# Substitutions in a minibinder against a Pirellulaceae pentapeptide repeat protein

The target was a protein with eight pentapeptide repeats from Pirellulaceae, possibly one domain of a longer chain.

Target sequence: MHSSITMQNSADNMDVVAQDQTFTDCIAEGSHFEGATLTRVTFTRCDLYWASFFMALLADVTFDQCDLRGSDFKDATMRYCRFLNCDIGTDAIGGQTEFGDNDLSTVQFINCRGR

Starting binder sequence: SVATAVAQGVAGIIYAFIKATNLSDDQKERIKKAIKAFQQSYLDVIEAPEEDDEKLIELYDELVETVRDIANQ

Co-folded model of the target and the binder:
Amino acid sequence: MHSSITMQNSADNMDVVAQDQTFTDCIAEGSHFEGATLTRVTFTRCDLYWASFFMALLADVTFDQCDLRGSDFKDATMRYCRFLNCDIGTDAIGGQTEFGDNDLSTVQFINCRGR
Amino acid sequence: SVATAVAQGVAGIIYAFIKATNLSDDQKERIKKAIKAFQQSYLDVIEAPEEDDEKLIELYDELVETVRDIANQ
Repeated sequence: MHSSITMQNSADNMDVVAQDQTFTDCIAEGSHFEGATLTRVTFTRCDLYWASFFMALLADVTFDQCDLRGSDFKDATMRYCRFLNCDIGTDAIGGQTEFGDNDLSTVQFINCRGR
Repeated sequence: SVATAVAQGVAGIIYAFIKATNLSDDQKERIKKAIKAFQQSYLDVIEAPEEDDEKLIELYDELVETVRDIANQ
């Protein structure tokens, strides 16, 4: 069980519980955040292409200027999350950011491609 | 803190759930719903003006029992 996030391609961050952290200019394509609990975490200018947040708990998480094409947020619990200036559209191979049936009522999307 | 310890326990449950190879589709869906309901309740408690540690423990214990019961069906 980890209390800190590893920002690298395909990193295994499953079962991480982390709070009050900021990551800037990181490359973490395909990183695994399934089931992670992230509170007040900010990702700025991070490459999270095809990253997975399946079943994660995301509270007050901000993605700012991130590449999130193909990333998976299905079944995540999201409260007061913000996506600012992010790419959440479709990539060249048809992958798109997925939110499934999530309750997005407290989630903001500002200046995002694909929203 | 109790909130952190509970979150760590639940993250472990989710990890085991994702790695499980012996659950039916119905069991998976029911466990997933139980975890999501827990996550909503967890946030309600930790966002309240006074953190109720006893409630967090109750929610966690209930989740553990629910997941165990579903997995054994």

Every structure here, and every gain, loss or tie, was computed rather than measured.

## 1. A7G and I18W

With A7G and I18W in the binder's first helix, predicted affinity decreased from that of the starting design. A7 had rested against target V17 and T37, whereas glycine only grazed V17. I18 had touched target M14, E34 and F54, and tryptophan kept just F54. The binder shifted, and its Q40 lost hydrogen bonding to target R79. Either the missing methyl group or the bulky ring could have unseated it.

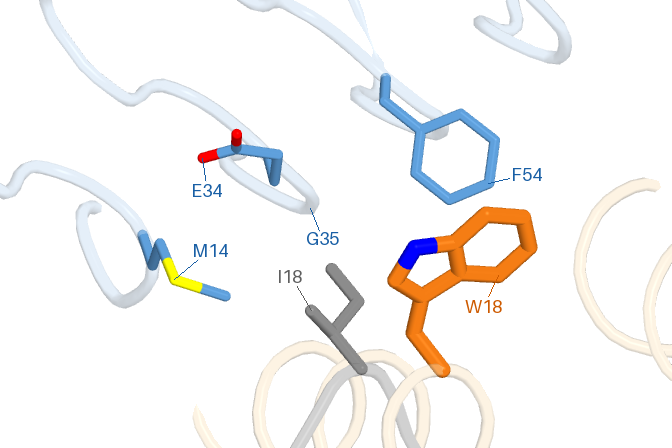
I18W near target M14, E34, G35 and F54, with the old side chain gray, the new one orange and target residues blue. Dashes in these pictures mark polar contacts in a single prediction; the discussion ignores those that don't recur across predictions.

## 2. Q39R

Q39R, in the second helix, was expected to reduce affinity sharply. Binder Q39 had lain against target L57 and T77, hydrogen bonding to T77 and to the backbone of M55. With arginine, the complex could not be modelled reliably. A long, charged side chain probably suited this site poorly compared with a neutral amide that both donates and accepts hydrogen bonds.

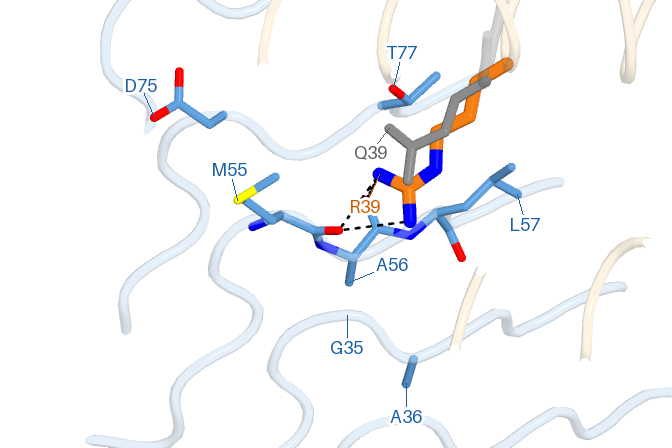
Q39R among target M55, A56, L57, D75 and T77.

## 3. I18V, L43M and D44N

The mutant combining I18V, L43M and D44N was far inferior by the score. Its placement was too uncertain to read new contacts. Valine shortened the side chain facing target M14, E34 and F54, methionine replaced the leucine against target L57 and R79, and asparagine removed a charge paired with R79. Any of these might have been responsible.

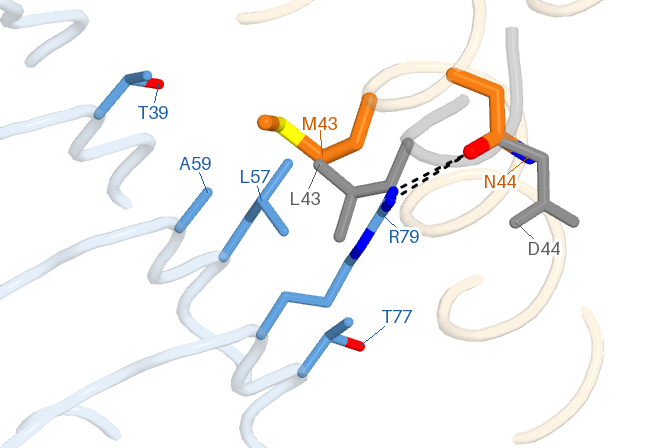
L43M and D44N near target L57, A59, T77 and R79.

## 4. Q8V and Q40N

Predicted affinity fell with Q8V and Q40N. In the first helix, valine preserved the contact that Q8 had made with target V17 but no longer reached M1. In the second, N40 reproduced the hydrogen bonding of Q40 to target R79. That made valine, which also favors helices less than glutamine does, the likelier cause, although it was not tested alone.

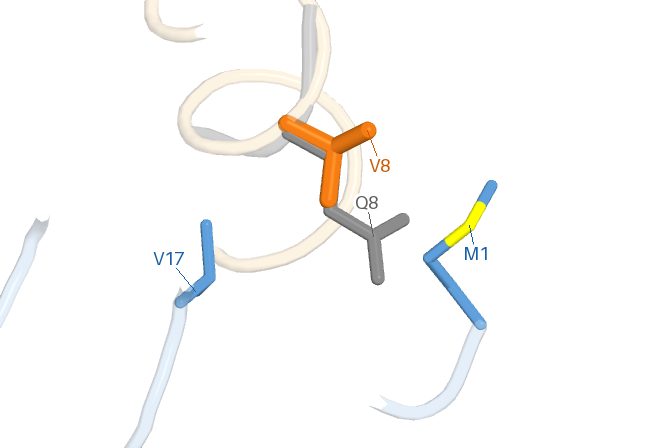
Q8V beside target M1 and V17.

## 5. Q39V

Q39V brought a large decrease in predicted affinity. No dependable binding arrangement emerged. Valine is short and branched, and its side chain cannot form the hydrogen bonds that glutamine had made to target T77 and the M55 backbone. A nonpolar group next to target L57 was apparently not enough.

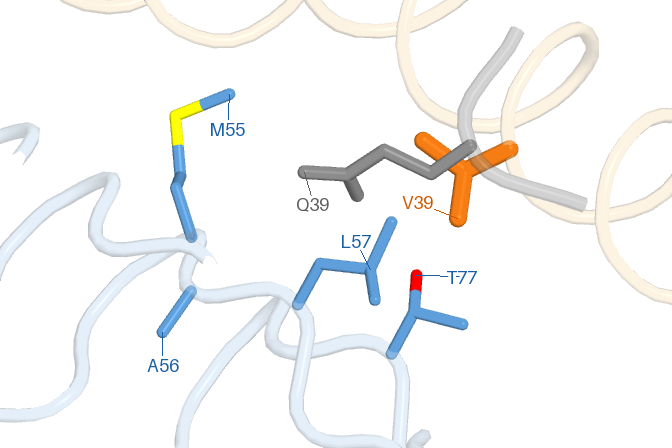
Q39V with target M55, A56, L57 and T77.

## 6. K32S, Q39I and L43Y

Together, K32S, Q39I and L43Y on the second helix were expected to reduce affinity greatly. The binder's position became uncertain. Serine gave up the salt bridge from K32 to target D75, isoleucine removed the amide at 39, and tyrosine put a large ring where leucine had met target L57 and R79. The earlier results made Q39I a sufficient suspect, without clearing the others.

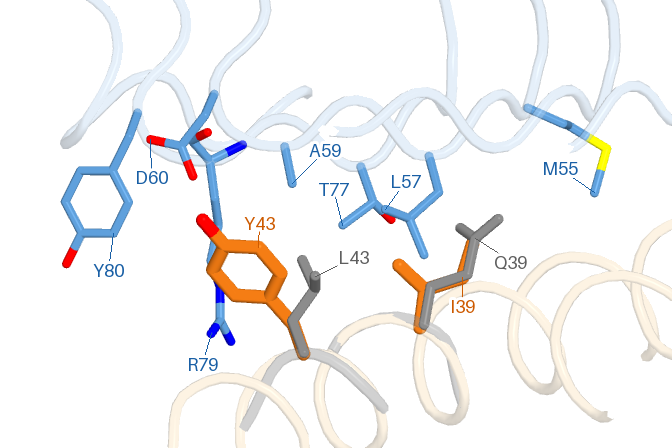
Q39I and L43Y, laid onto the earlier design's pose, near target M55, L57, A59, T77 and R79.

## 7. A11L and Q39M

Pairing A11L with Q39M gave a much inferior mutant by the score. Again the prediction offered no trustworthy interface. Leucine added bulk to the first helix where alanine had touched target D15. Methionine approximates glutamine in length but lacks its amide, so the result was consistent with a need for hydrogen bonding at 39, though A11L may have contributed.

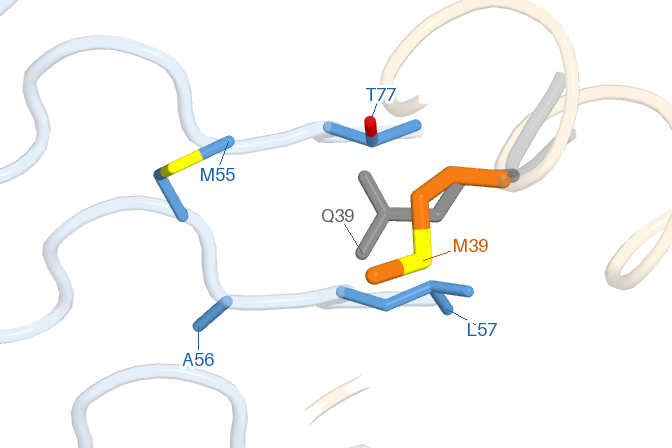
Q39M facing target M55, A56, L57 and T77.

## 8. A11L and Q39N

When A11L was combined with Q39N, predicted affinity dropped steeply. The complex remained unresolved even with an amide at binder position 39. Asparagine is one methylene shorter and may have been unable to span target T77 and the M55 backbone. Since A11L was also present, a requirement for glutamine's reach remained an inference.

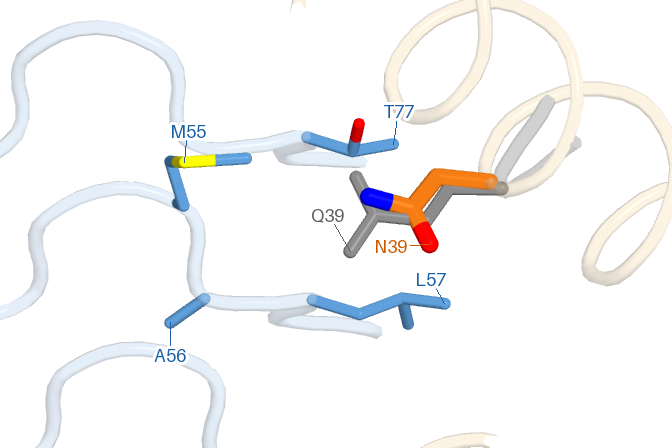
Q39N, superimposed on the earlier design's pose, with target M55, A56, L57 and T77.

## 9. A11H, K36F and E47D

A11H, K36F and E47D increased predicted affinity, and this mutant replaced the starting design as the best design so far. Where A11 had touched target D15, histidine settled against V16 and G35 and hydrogen bonded to the backbone of E34. On the second helix, F36 traded the salt bridge with target D75 for contact with T77, while D47 lost the bridge to target R79 and scarcely reached it.

Elsewhere, binder I14 gained contact with target M55 and binder Y42 with target T37, although a few contacts lapsed, including the one between binder I18 and target M14. Histidine seemed the most plausible source of the gain, since the other substitutions each gave up a salt bridge, but none was isolated.

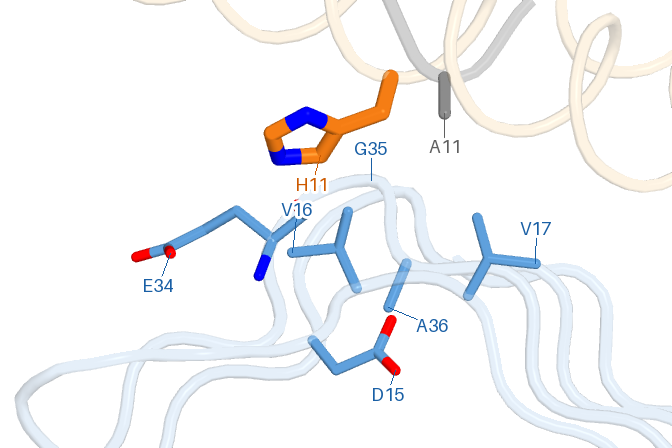
A11H beside target D15, V16, E34 and G35.

## 10. F17L

F17L left predicted affinity essentially unchanged and was not carried forward. Leucine sat against target M55, just as phenylalanine had. This first-helix position appeared to need a hydrophobic surface for the methionine, with no particular benefit from an aromatic ring.

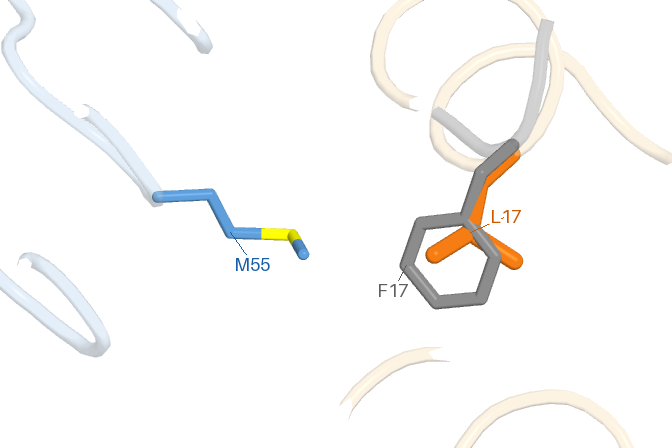
F17L against target M55.

## 11. F36K and Q40N

F36K and Q40N were expected to enhance affinity, and both entered the best design so far. Restoring lysine exchanged the contact with target T77 for the original salt bridge to D75. N40 hydrogen bonded to target R79 through its backbone, where Q40 had used its side chain. The recovered charge pair was an attractive explanation, though the substitutions were not separated. Q40N had also appeared in the inferior mutant 4, a reminder that a combined result says little about each member.

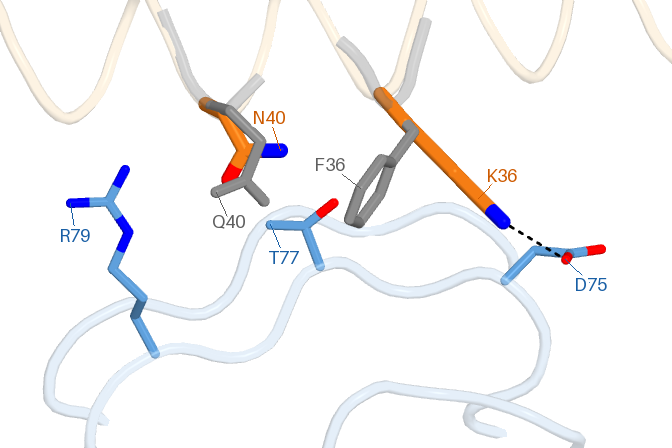
F36K and Q40N with target D75, T77 and R79.

## 12. I14N

By the score, I14N was far inferior to the best design so far. Isoleucine in the first helix had touched target G35 and M55, but asparagine retained only G35. Placing a polar amide there probably removed useful hydrophobic cover from the methionine without supplying a hydrogen bond in return.

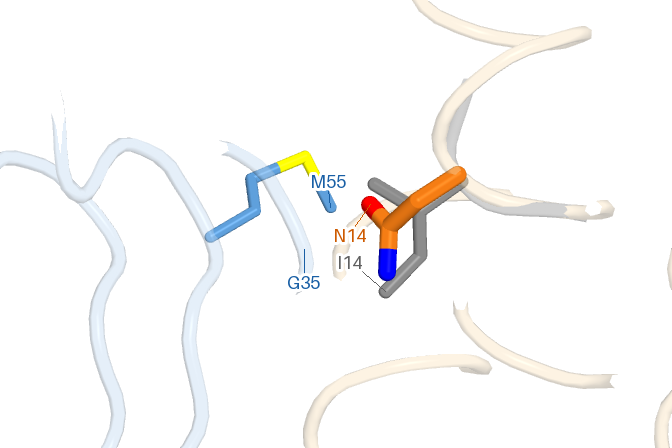
I14N next to target G35 and M55.

## 13. Y15Q

Predicted affinity rose with Y15Q, which was added to the best design so far. Although binder Y15 had touched target M14 and D15 at the start, it no longer had a consistent partner. Glutamine hydrogen bonded to the backbone of target E34, joining binder H11 at that loop. The gain could be assigned to this substitution, and the new bond was its likely basis.

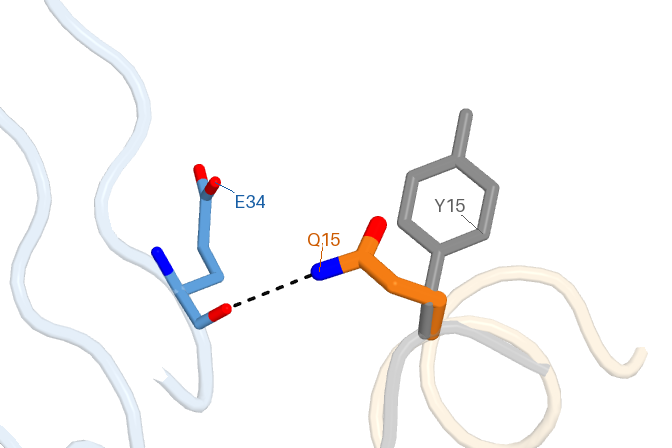
Y15Q beside target E34.

## 14. Q15E

Q15E was about equal by the score, and glutamine was retained. Glutamate lost the hydrogen bond to the target E34 backbone and brought a negative charge close to that acidic residue. Both effects would ordinarily be unfavorable, so the contacts did not explain the tie. It cautioned against attributing too much to the glutamine's bond alone.

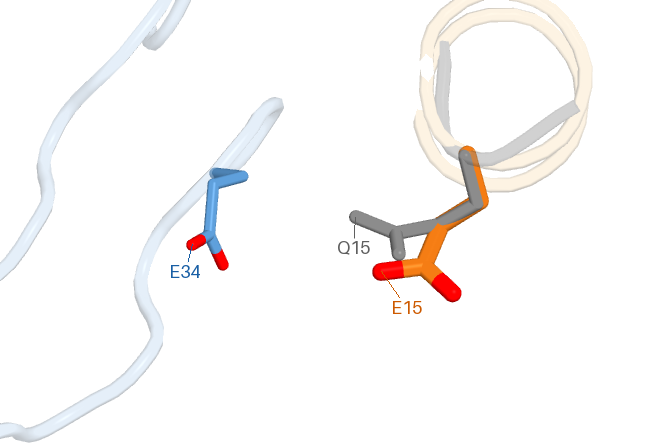
Q15E near target E34.

## 15. K36L and Y42N

A large loss of predicted affinity followed K36L and Y42N in the second helix. The binder could no longer be placed with confidence. Leucine could not form a salt bridge with target D75, and asparagine removed the ring that had covered target T37 and L57. Because mutant 9 had accommodated a nonpolar residue at 36, losing the tyrosine may have mattered more.

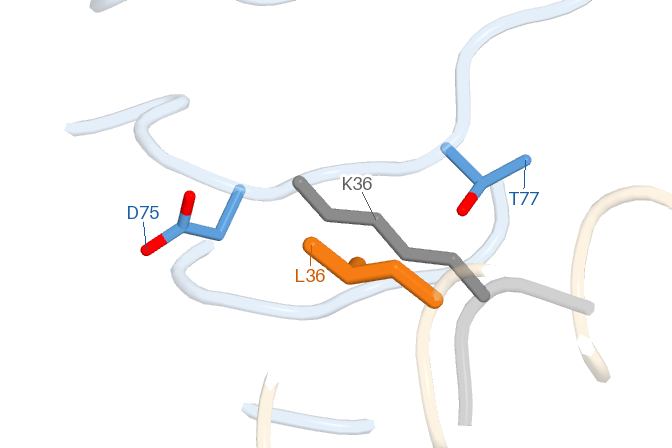
K36L near target D75 and T77.

## 16. F17D and Y42W

F17D with Y42W was expected to reduce affinity substantially. Aspartate made no lasting contact where F17 had met target M55, and tryptophan kept target T37 but lost L57. The binder moved, drawing its A7 and Q8 away from target V17. New contacts, including a salt bridge from binder K19 to target E34, apparently did not make up for the disrupted hydrophobic packing.

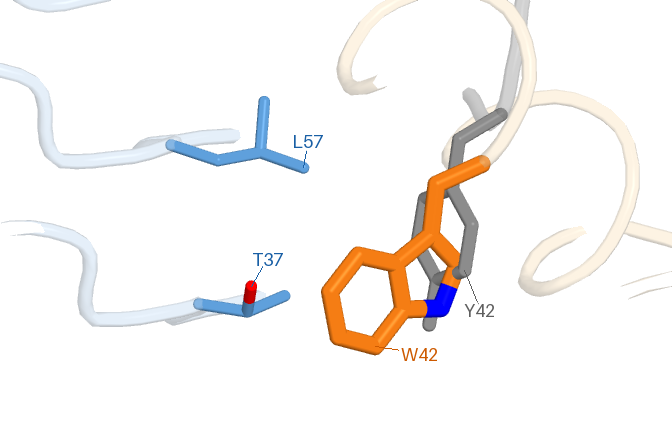
Y42W with target T37 and L57.

## 17. Q15R

Q15R lowered predicted affinity. Arginine lost the hydrogen bond to the target E34 backbone and found no stable partner, despite the acidic side chain nearby. Since glutamate had been tolerated without that bond, size may have been relevant: the larger tyrosine and arginine both fared worse than glutamine, while the similarly shaped glutamate matched it.

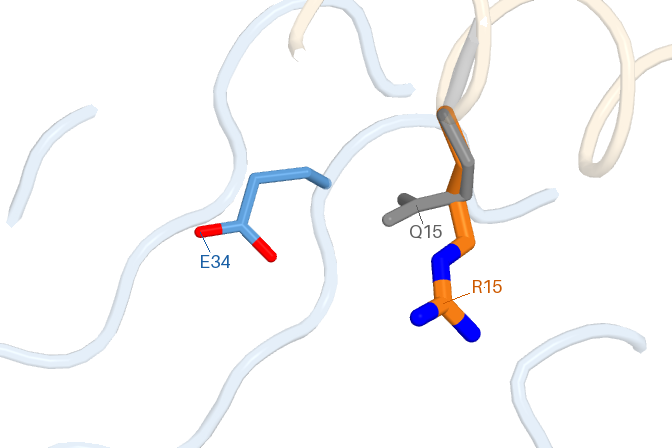
Q15R in the vicinity of target E34.

## 18. K32Y

With K32Y, predicted affinity decreased markedly. Tyrosine maintained contact with target M55 and D75, but offered D75 a hydrogen bond in place of a salt bridge. Binder K36 also lost its salt bridge to D75, instead hydrogen bonding to that residue's backbone and to target T77, and binder D47 approached the like-charged target D60. Leaving D75 without either lysine's charge pairing probably accounted for much of the cost.

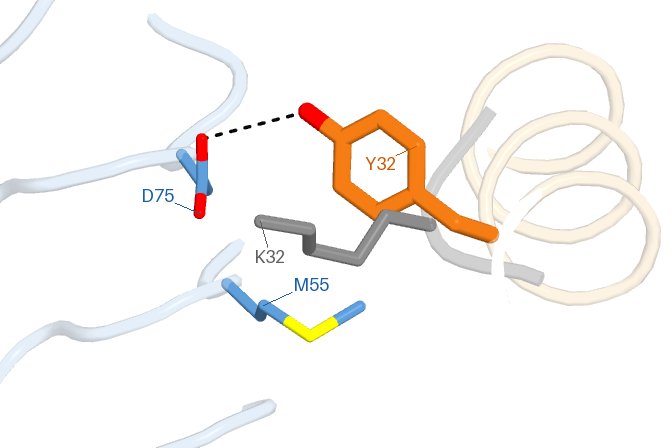
K32Y against target M55 and D75.

## 19. F17W and L43H

The F17W and L43H mutant proved far inferior by the score. It yielded no reliable model of the complex. Tryptophan enlarged the binder residue facing target M55, while histidine put a polar ring where leucine had fitted against target L57, A59 and R79. Crowding and poorer hydrophobic contact were both possible, and could not be distinguished.

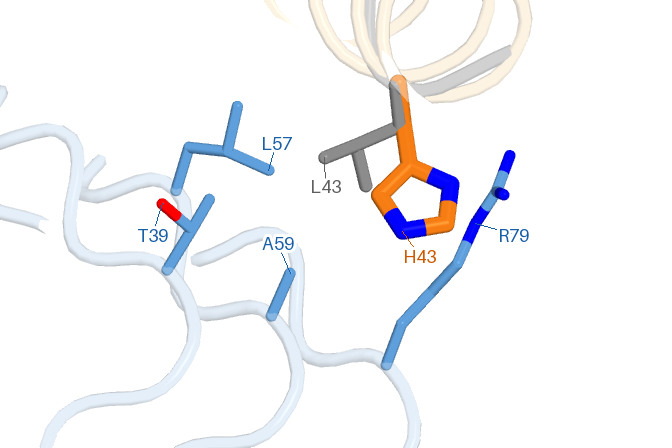
L43H, overlaid on the earlier design's pose, near target T39, L57, A59 and R79.

## The resulting design

The best design overall was mutant 13, carrying A11H, Y15Q, Q40N and E47D, with lysine restored at 36. It was far superior to the starting design by the score, and its interface was predicted with confidence.

Final binder sequence: SVATAVAQGVHGIIQAFIKATNLSDDQKERIKKAIKAFQNSYLDVIDAPEEDDEKLIELYDELVETVRDIANQ

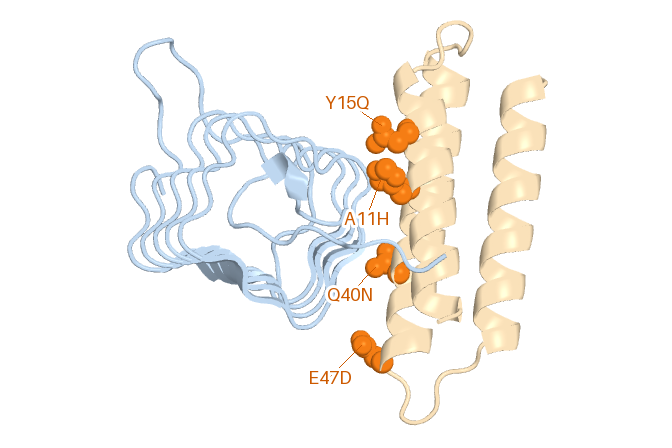
The final complex, with the target pale blue, the binder pale orange and side chains that differ from the start shown as orange spheres.

## What the predictions favored for this target

The predictions favored glutamine at binder position 39, hydrogen bonding to target T77 and the M55 backbone. Every mutant that replaced it did far worse, with arginine and valine each sufficient alone. Around target M55, they favored hydrophobic side chains: isoleucine at binder 14, phenylalanine or leucine at 17, and the untested I35. Binder Y42 and L43 covered target L57, while A7 and I18 met target V17 and F54 respectively, though these positions were varied only in combinations.

At the target's E34 loop, the preferred binder had histidine at 11 and glutamine at 15, both bonding to the backbone, although glutamate served about equally at 15. Target D75 was best matched by lysines at binder 32 and 36, with the stronger evidence for 32. Target R79 was held by binder D44 and N40, and the salt bridge from 47 appeared dispensable.

The changes to avoid were replacing Q39, putting polar residues against target M55, removing the charge at 32 and introducing arginine at 15. Mutants with tryptophan at 17, 18 or 42 also lost predicted affinity, though always alongside another substitution. Overall, the predictions favored close-fitting hydrophobic side chains, supported by polar groups that reached the target's backbone and its exposed charges.